# Fitting a minibinder to a bacterial RNA methyltransferase

How does a small protein hold on to a surface where greasy side chains lie among charged and polar ones? Covering hydrocarbon pays, but every polar group stripped of water needs a new partner. Our target is a bacterial RNA 2-O ribose methyltransferase substrate binding domain-containing protein, and our binder has 63 residues, with two helices joined by a loop. All structures and binding effects here come from computation, not measurement.

Target: MISQSKLKYYSSLLQKKYRRDEKKFLVEGKKLVEEGLQQNRYPCEIIFITNEFKENNEEFIFSSLRNFQFEIIRTIDFNRLCDTQQPQGIVAVFQIPLNDEQPKLVSRKIIYLEEIADPGNLGTIIRTCDWFGYSQILLSKNCVELFNPKVIRASMGSLFHLSVSENVELPFLLSLKKLGFEILCSDLEGKIFSEIEKPEKVILCFSSEADGPSSALVAASDYQITIPKTCPTARQEGNAESLNVASASAILLNYFS

Starting binder: MSRRERERRRELNRLYQGILRYEKELRSEVREDIDDERQAGREDEDLRDAERFAEAQIERYAG

Modelled complex:
């Protein structure tokens, strides 16, 4: 039986403040936990499971959890660790490694997300990057926290596959221009994306729909690029401005991949 | 139409076919995650709109 102080400690990680102070986060669900354990990007500290999960998942426990610390706890205690309303009966605690002051460059194709505040949009964009083969994402300050449970779920495990750095400032992007990177900023106006020659080294930037790119980001960019609303030769087509940022970004991510 | 223009049209057609395949896959995954029905419903509607956009572009750049 888990002690009340231990349960209180780990349940505090449902709050952003404690995730930040303790440098840990919670992952809920069999598929997501398995993904996190296999990728080993974030060290696993402990796993909590219910008796029902244990009885229904003996092969998984034997094969996937054998090298990790796990505890079987009562369902009533387990529910205090959950963000979801229909828990699967498994939650893992992962550690957030200490960050270097600057991100390490690991890709020729970098995604910069400016002030994406919606967890669903952030998670979906991370998933889309993974799908199209991007491996490095930089988040501005004021994005929703990467380790927010809703972001983790919306990414569908992709956050474990990618290099994602938080609180990256524009001077870092400008420093990459000296290494040959071009900065392309998505906006409602700009060069039509299909008319741009694909740079060998690129930073693709996406911003919130509400505000669009900041003036500082536009000034740092080599081009603003856009998805055209209509083709001049077509009669009536869909409207790109009706797409949310996660869906619009997928078009640009595919083109530049 | 020039050779360059025909190649660009074929490229765009393939791009939007790839987008449509991805959007259908993502929408299937969203439907399987029903923990927040209101958020899942909103995401499903957004993806349905994106699928219609991709379908229109596939037709626009056909042949």
């Amino acid at each position: 039986m888990i002690s009340q102080s231990k349960l209180k400690y780990y349940s505090s990680l449902l709050q952003k403040k404690y995730r930040r102070d303790e440098k840990k986060f919670l992952v809920e669900g069999k598929k997501l936990v398995e993904e996190g354990l296999q990728q080993n990007r974030y060290p696993c500290e402990i796993i909590f499971i219910t008796n029902e999960f244990k009885e229904n998942n003996e092969e998984f426990i034997f094969s996937s959890l054998r090298n990790f610390q796990f505890e079987i706890i009562r369902t009533i205690d387990f529910n205090r660790l959950c963000d979801t309303q229909q828990p699967q009966g498994i939650v893992a605690v992962f550690q957030i490694p200490l960050n270097d002051e600057q991100p390490k460059l690991v890709s020729r194709k970098i995604i910069y997300l400016e002030e994406i505040a919606d967890p669903g949009n952030l998670g979906t964009i991370i998933r889309t990057c993974d799908w199209f083969g991007y491996s490095q994402i930089l988040l501005s300050k004021n994005c929703v926290e990467l380790f927010n449970p809703k972001v983790i779920r919306a990414s569908m495990g992709s956050l474990f596959h990618l290099s994602v750095s938080e609180n990256v400032e524009l001077p870092f992007l400008l420093s990459l221009k000296k290494l040959g990177f071009e900065i392309l900023c998505s906006d409602l106006e700009g060069k039509i994306f299909s008319e741009i020659e694909k740079p060998e080294k690129v930073i693709l930037c996406f911003s919130s729909e509400a505000d669009g790119p900041s003036s500082a980001l536009v000034a740092a960019s080599d081009y603003q690029i856009t998805i055209p609303k209509t083709c001049p030769t077509a009669r009536q087509e869909g409207n790109a401005e009706s797409l949310n940022v996660a869906s619009a970004s997928a078009i640009l991510l595919n083109y530049f991949s | 139409m020039s050779r360059r223009e025909r190649e660009r049209r074929r490229e765009l057609n393939r791009l939007y076919q790839g987008i449509l395949r991805y959007e259908k896959e993502l929408r299937s995954e969203v439907r399987e995650d029903i923990d927040d029905e209101r958020q899942a419903g909103r995401e499903d509607e957004d993806l349905r709109d994106a699928e219609r956009f991709a379908e229109a572009q596939i037709e626009r750049y056909a042949g």

Each variant is compared with the parent sequence, meaning the best design so far. Substitutions are always in the binder.

## 1. Arg8Glu

Problem: If we introduce Arg8Glu, does predicted binding go down?

Solution: Yes, it drops steeply. Arg8, in helix 1, only brushes target Ser194 and Glu195, and the variant has no reliable pose. An acid near Glu195 may be repelled, although so light a contact hardly explains so large a loss.

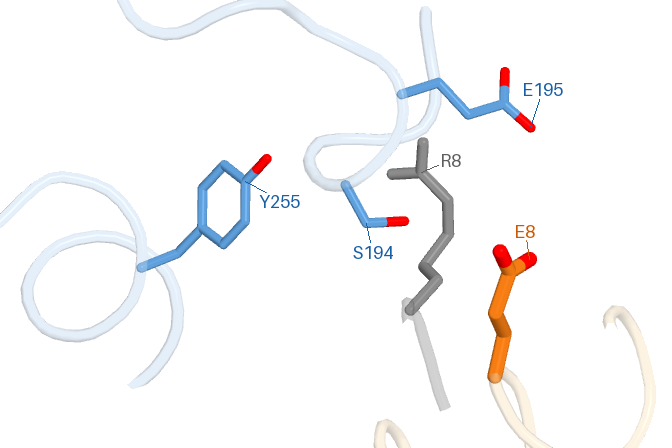
Arg8Glu near target Ser194, Glu195 and Tyr255, with the old side chain gray, the new one orange and target residues blue. These views use one predicted model apiece and draw its polar contacts as dashes; the discussion ignores those that don't recur across predictions.

## 2. Glu11Arg, Gln39Glu, Glu45Arg

Problem: Would Glu11Arg, Gln39Glu and Glu45Arg together give us a better predicted binder?

Solution: Yes, a better one, and it becomes the parent sequence. Position 11 in helix 1 gives up its salt bridge to target Lys198. In helix 2, previously unengaged position 39 gains one with target Arg153, while position 45 stays free. The new bridge may help, but no substitution is tested alone.

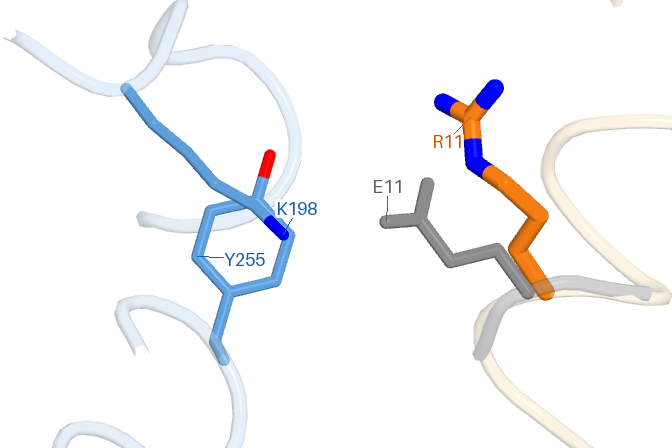
Glu11Arg beside target Lys198 and Tyr255.

## 3. Glu43Ser

Problem: Does Glu43Ser strengthen or weaken the modelled complex?

Solution: It weakens it greatly, leaving no dependable pose. Glu43, in helix 2, only grazes target Gly120 and Thr124. Serine may be too short to cover this spot, or less supportive of the helix; the contacts alone do not tell us.

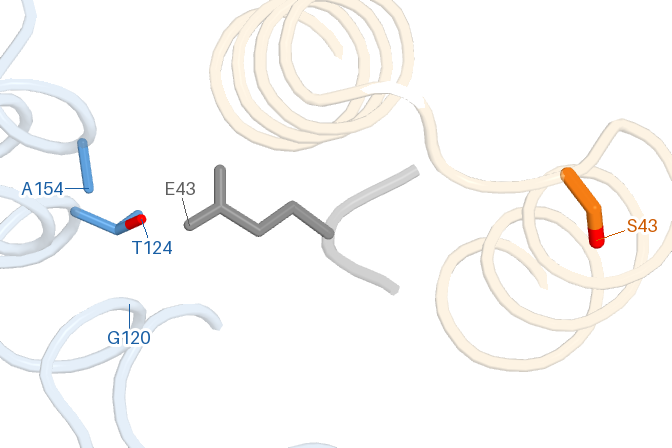
Glu43Ser laid onto the parent's pose, near target Gly120, Thr124 and Ala154.

## 4. Ile19Leu, Glu25Arg, Glu29Lys

Problem: Is predicted binding better after Ile19Leu, Glu25Arg and Glu29Lys, or not?

Solution: It is much worse, with no trustworthy placement. In the parent's helix 1, Ile19 nestles against target Phe132, Ala250, Ile251 and Asn254, Glu25 rests on Trp131, and Glu29 pairs with Arg127 while touching Met156. Lysine facing Arg127 is a plausible culprit, but all three substitutions remain suspects.

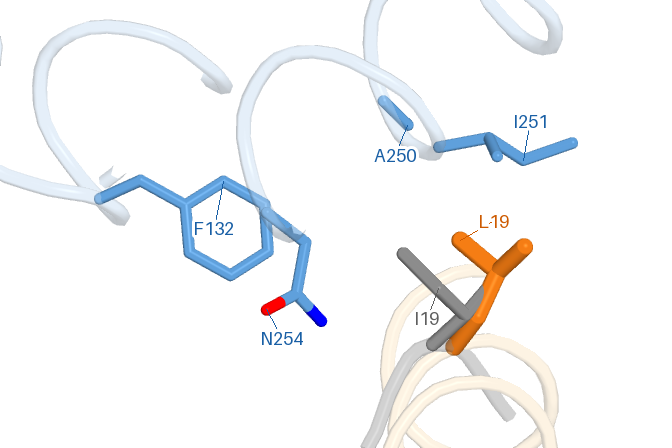
Ile19Leu among target Phe132, Ala250, Ile251 and Asn254.

## 5. Leu26Met, Glu39Pro, Arg60Thr

Problem: Can a variant with Leu26Met, Glu39Pro and Arg60Thr out-bind the parent sequence in the prediction?

Solution: No, it falls far short and finds no convincing pose. In the parent, Leu26 of helix 1 leans on target Met156, Glu39 pairs with Arg153, and Arg60 of helix 2 skims Lys229 and Thr230. Proline removes the charge and may distort helix 2, though its share of the loss is unknown.

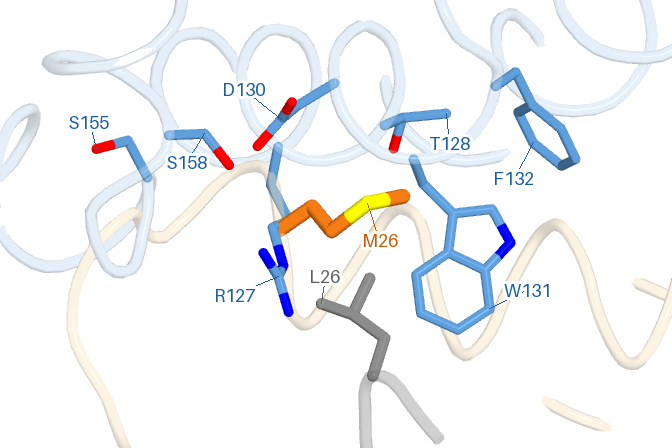
Leu26Met laid onto the parent's pose, near target Arg127, Thr128, Trp131 and Phe132.

## 6. Phe53Trp

Problem: Is the target expected to be bound less tightly after Phe53Trp?

Solution: Yes, far less tightly. Phe53, in helix 2, sits against target Ile227, Asn239, Leu243 and Ile251, while the variant cannot be placed reliably. This mostly greasy patch seems to accommodate a phenyl ring but not the larger indole.

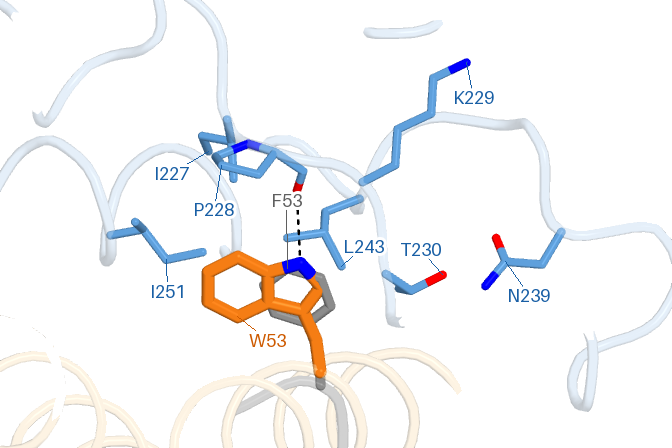
Phe53Trp with target Ile227, Asn239, Leu243 and Ile251.

## 7. Asp35Tyr, Glu39Lys, Arg60Lys

Problem: If we introduce Asp35Tyr, Glu39Lys and Arg60Lys, does computed binding go down?

Solution: Yes, sharply, and the pose becomes uncertain. In the parent, loop residue Asp35 just reaches target Gln86, and Arg60 skims Lys229 and Thr230. Glu39Lys puts a positive charge where an acid paired with target Arg153, so repulsion is a reasonable but unisolated explanation.

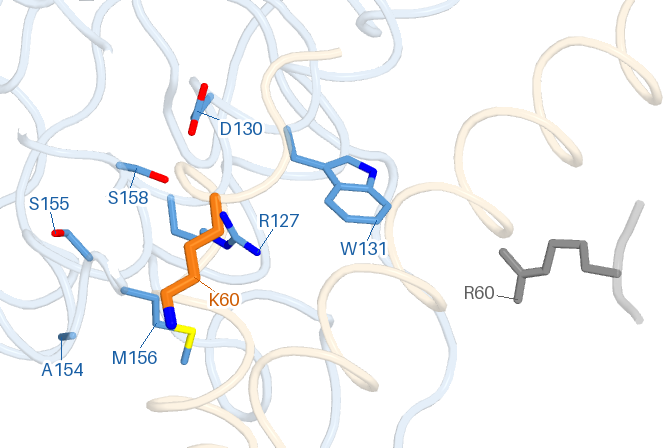
Arg60Lys laid onto the parent's pose, with target Arg127, Asp130, Trp131 and Met156 drawn.

## 8. Ile19Thr

Problem: Would Ile19Thr give us a better predicted binder than we have now?

Solution: Yes, and it is our new parent sequence. Threonine gives up isoleucine's contact with target Phe132, keeps Ala250 and Ile251, and hydrogen-bonds to Asn254. Binder Leu15 also gains packing with target Phe193 and Asn254, and binder Tyr22 with Ala250. A small branched side chain with both a methyl and a hydroxyl apparently suits this partly polar spot.

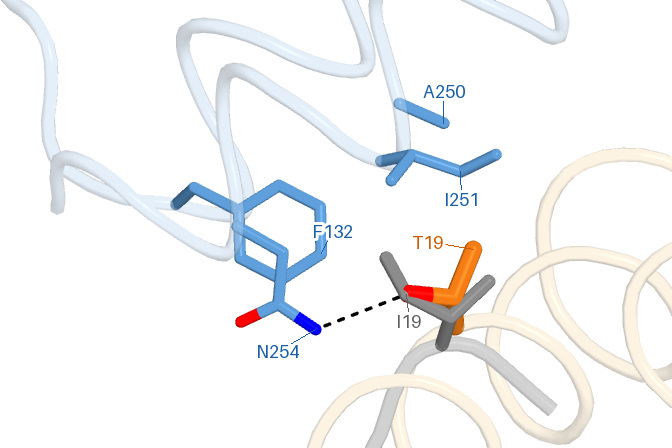
Ile19Thr among target Phe132, Ala250, Ile251 and Asn254.

## 9. Glu39Gln, Glu43Leu

Problem: Do Glu39Gln and Glu43Leu strengthen or weaken the predicted complex?

Solution: They strengthen it, and both are carried forward. By now Glu39 only grazes target Lys150, and Glu43 has no lasting partner. The restored Gln39 lies against Lys150 and hydrogen-bonds to its backbone and to Arg153, while Leu43 covers Gly120 and Ala154, small residues that plausibly welcome hydrocarbon.

Elsewhere, binder Asp33 and Asp36 gain salt bridges to target Lys31 and Arg153, respectively. Against that, Asp36 nears the like-charged target Asp83, and binder Asp46 loses its hydrogen bond to Asn244. The credit belongs to the pair.

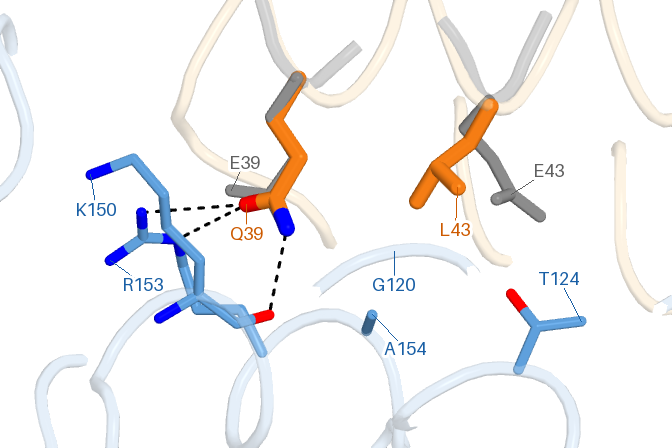
Glu39Gln and Glu43Leu near target Gly120, Lys150, Arg153 and Ala154, with the old binder laid onto the new pose.

## 10. Leu15Trp

Problem: Is modelled binding better after Leu15Trp, or not?

Solution: It is far worse, without a credible pose. Leu15, in helix 1, fits against target Phe193, Asn254 and Tyr255, and a backbone hydrogen bond links it to Asn254. Aromatic neighbours might seem to invite tryptophan, but there is probably too little room.

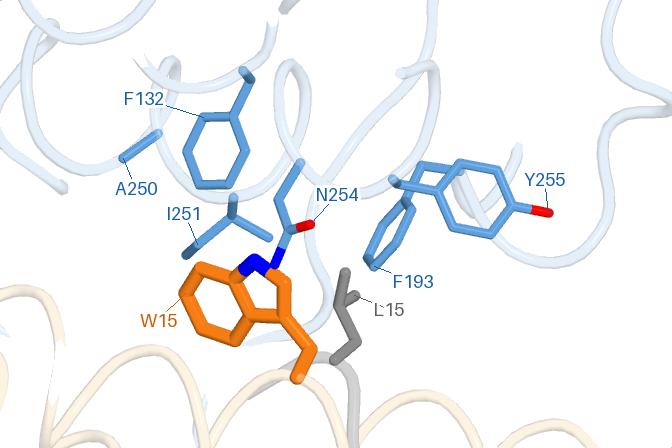
Leu15Trp laid onto the parent's pose, beside target Phe193, Asn254 and Tyr255.

## 11. Glu29Asp

Problem: Can the Glu29Asp variant out-bind the parent sequence, as predicted?

Solution: No, it roughly ties, so Glu29 stays. The shorter acid keeps both the salt bridge to target Arg127 and the contact with Met156. Charge appears to matter more than reach here.

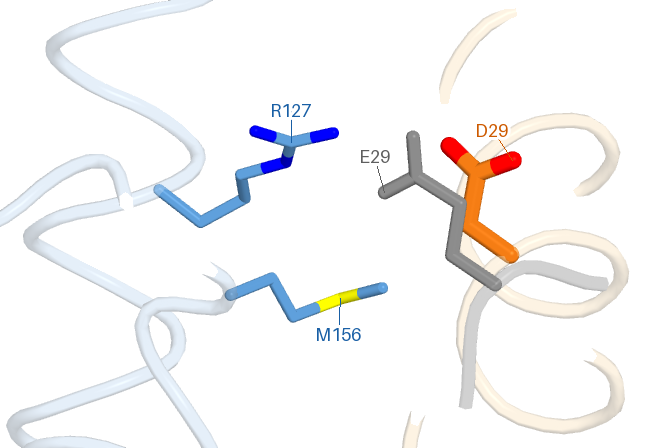
Glu29Asp beside target Arg127 and Met156.

## 12. Ala50Gly, Gln57Asp

Problem: Is the target predicted to be bound less tightly after Ala50Gly and Gln57Asp?

Solution: Yes, much less tightly. In helix 2, Ala50 lightly touches target Ser247, and Gln57 brushes Pro228, Lys229 and Thr230. Neither replacement keeps a stable contact, and the binder shifts. Glycine and aspartate both favor helices less than the residues they replace, which may matter more than those faint contacts.

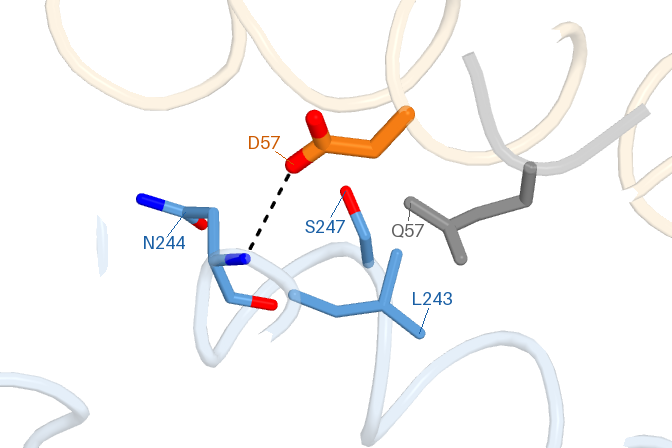
Gln57Asp with target Leu243, Asn244 and Ser247 drawn, and the old binder laid onto the new pose.

## 13. Leu15Pro, Ala56Glu, Gln57Lys

Problem: If we introduce Leu15Pro, Ala56Glu and Gln57Lys, does predicted binding go down?

Solution: Yes, a long way, and no pose is reliable. In the parent's helix 2, Ala56 and Gln57 make only glancing contact around target Thr230. Proline could bend helix 1 where Leu15 meets target Phe193, Asn254 and Tyr255, but we cannot separate its effect from the others.

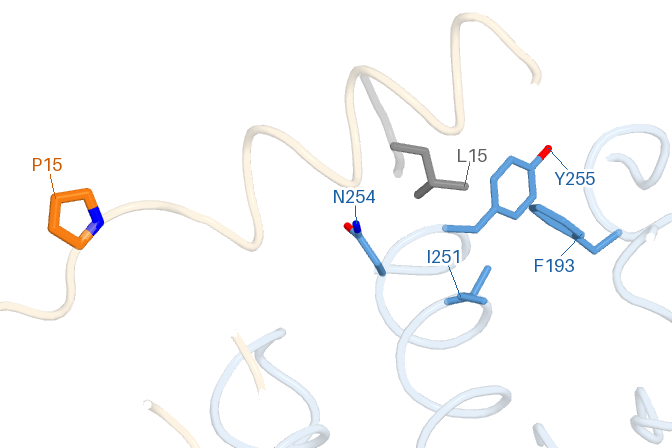
Leu15Pro laid onto the parent's pose, near target Phe193, Asn254 and Tyr255.

## 14. Leu12Lys, Asp35Arg, Phe53Ile

Problem: Would Leu12Lys, Asp35Arg and Phe53Ile give us a better binder in the model?

Solution: No, a much worse one, with no settled pose. In the parent, Leu12 of helix 1 covers target Phe193 and Ser194, Asp35 hydrogen-bonds to Gln88, and Phe53 meets Ile227, Lys229, Leu243 and Ile251. A charge on a greasy contact, a charge reversal or a missing ring could each be responsible.

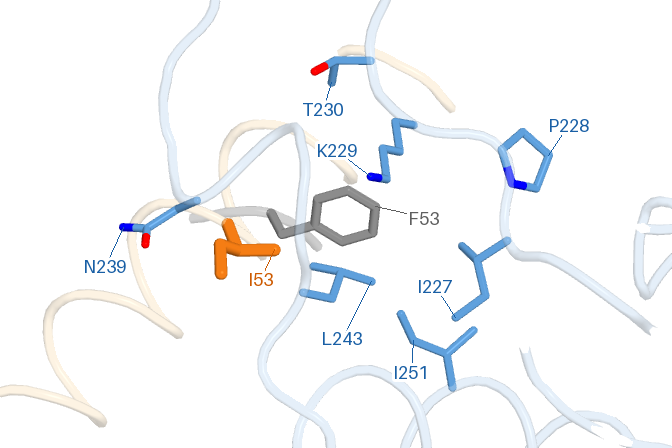
Phe53Ile laid onto the parent's pose, with target Ile227, Lys229, Leu243 and Ile251.

## 15. Asp36Tyr

Problem: Does Asp36Tyr strengthen or weaken the computed complex?

Solution: It weakens it severely. This loop position escapes the like charge of target Asp83 but loses its salt bridge to Arg153. Tyrosine instead lies on Arg153 and Ala154 and hydrogen-bonds to the Lys150 backbone. Meanwhile binder Gln39 loses Lys150, and Leu43 loses Gly120. The ring seems to gain its contacts at its neighbours' expense.

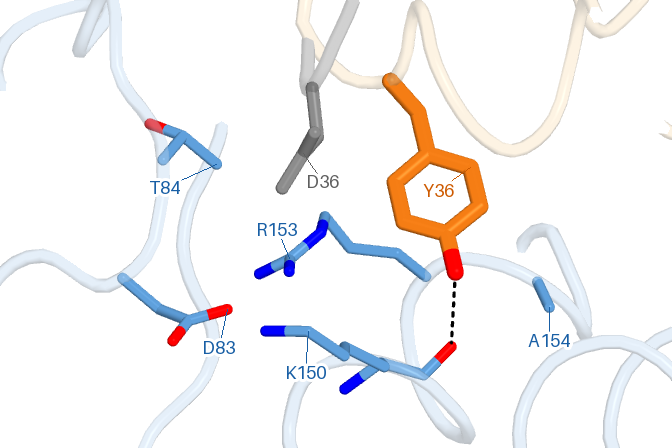
Asp36Tyr near target Asp83, Lys150, Arg153 and Ala154.

## 16. Asp46Thr, Asp49Tyr

Problem: Is predicted binding better after Asp46Thr and Asp49Tyr, or not?

Solution: It is essentially unchanged, and the parent sequence stands. In helix 2, Asp46 only grazes target Asn244 and Ser247, whereas threonine rests against Asn244. Position 49 goes from no lasting contact to brushing target Leu243. These additions may be too peripheral to count.

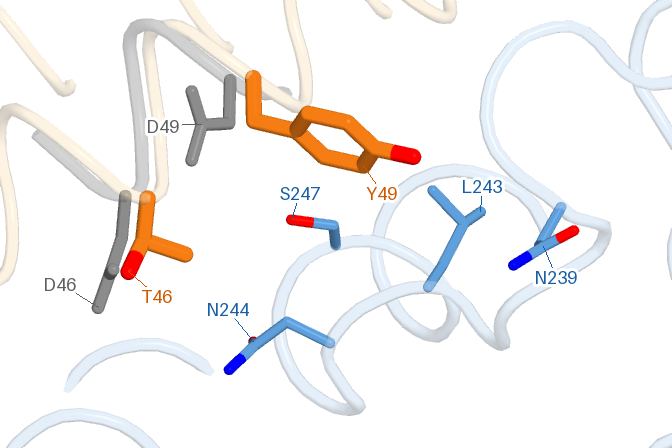
Asp46Thr and Asp49Tyr near target Leu243, Asn244 and Ser247.

## 17. Asn13His, Gly18Ser, Ser28Lys

Problem: Can Asn13His, Gly18Ser and Ser28Lys together beat the parent sequence in predicted binding?

Solution: No, they about tie and are not kept. In helix 1, positions 13 and 28 remain unengaged. Ser18 turns glycine's faint touch on target Asn254 into a hydrogen bond, while binder Thr19 loses contact with Ala250. Gain and loss may cancel.

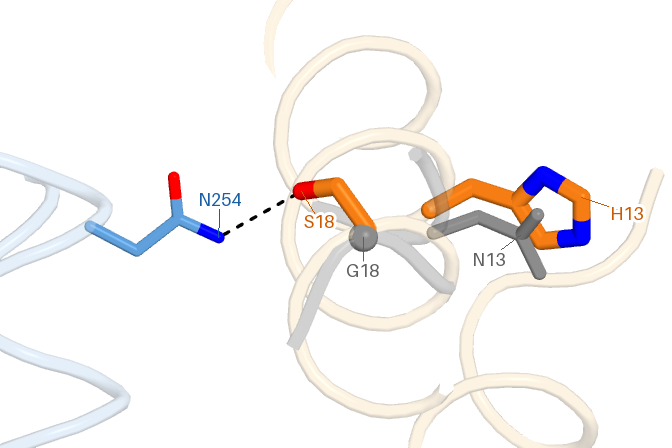
Gly18Ser and Asn13His, with target Asn254 drawn.

## What this target wants

Variant 9 is the best overall, predicted to bind far better than the start, with a confidently modelled interface. It carries Glu11Arg, Ile19Thr, Glu43Leu and Glu45Arg, with position 39 back to glutamine.

Final binder: MSRRERERRRRLNRLYQGTLRYEKELRSEVREDIDDERQAGRLDRDLRDAERFAEAQIERYAG

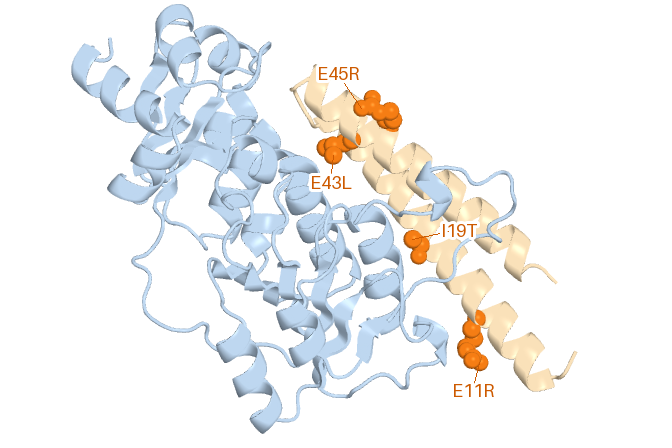
The whole final complex, with the target pale blue, the binder pale orange and side chains that differ from the start as orange spheres.

The predictions favor well-fitted nonpolar side chains: binder Leu12 and Leu15 on target Phe193, Phe53 on Ile227, Leu243 and Ile251, and probably Leu43 over Gly120 and Ala154. Binder Tyr16 and Tyr22, never varied, add contacts with target Ile251 and with Thr128, Trp131 and Phe132, respectively. At position 19, threonine is favored, apparently because it both packs and hydrogen-bonds to target Asn254.

For the target's positive charges, the favored design offers an acid of either length at 29 for Arg127, Asp33 for Lys31, and Asp36 with neutral Gln39 for Arg153. The predictions disfavor tryptophan at 15 or 53, tyrosine at 36, serine at 43 and glutamate at 8. Less certainly, since these come only in combinations, they warn against proline or new glycine in the helices and lysine facing the target's arginines.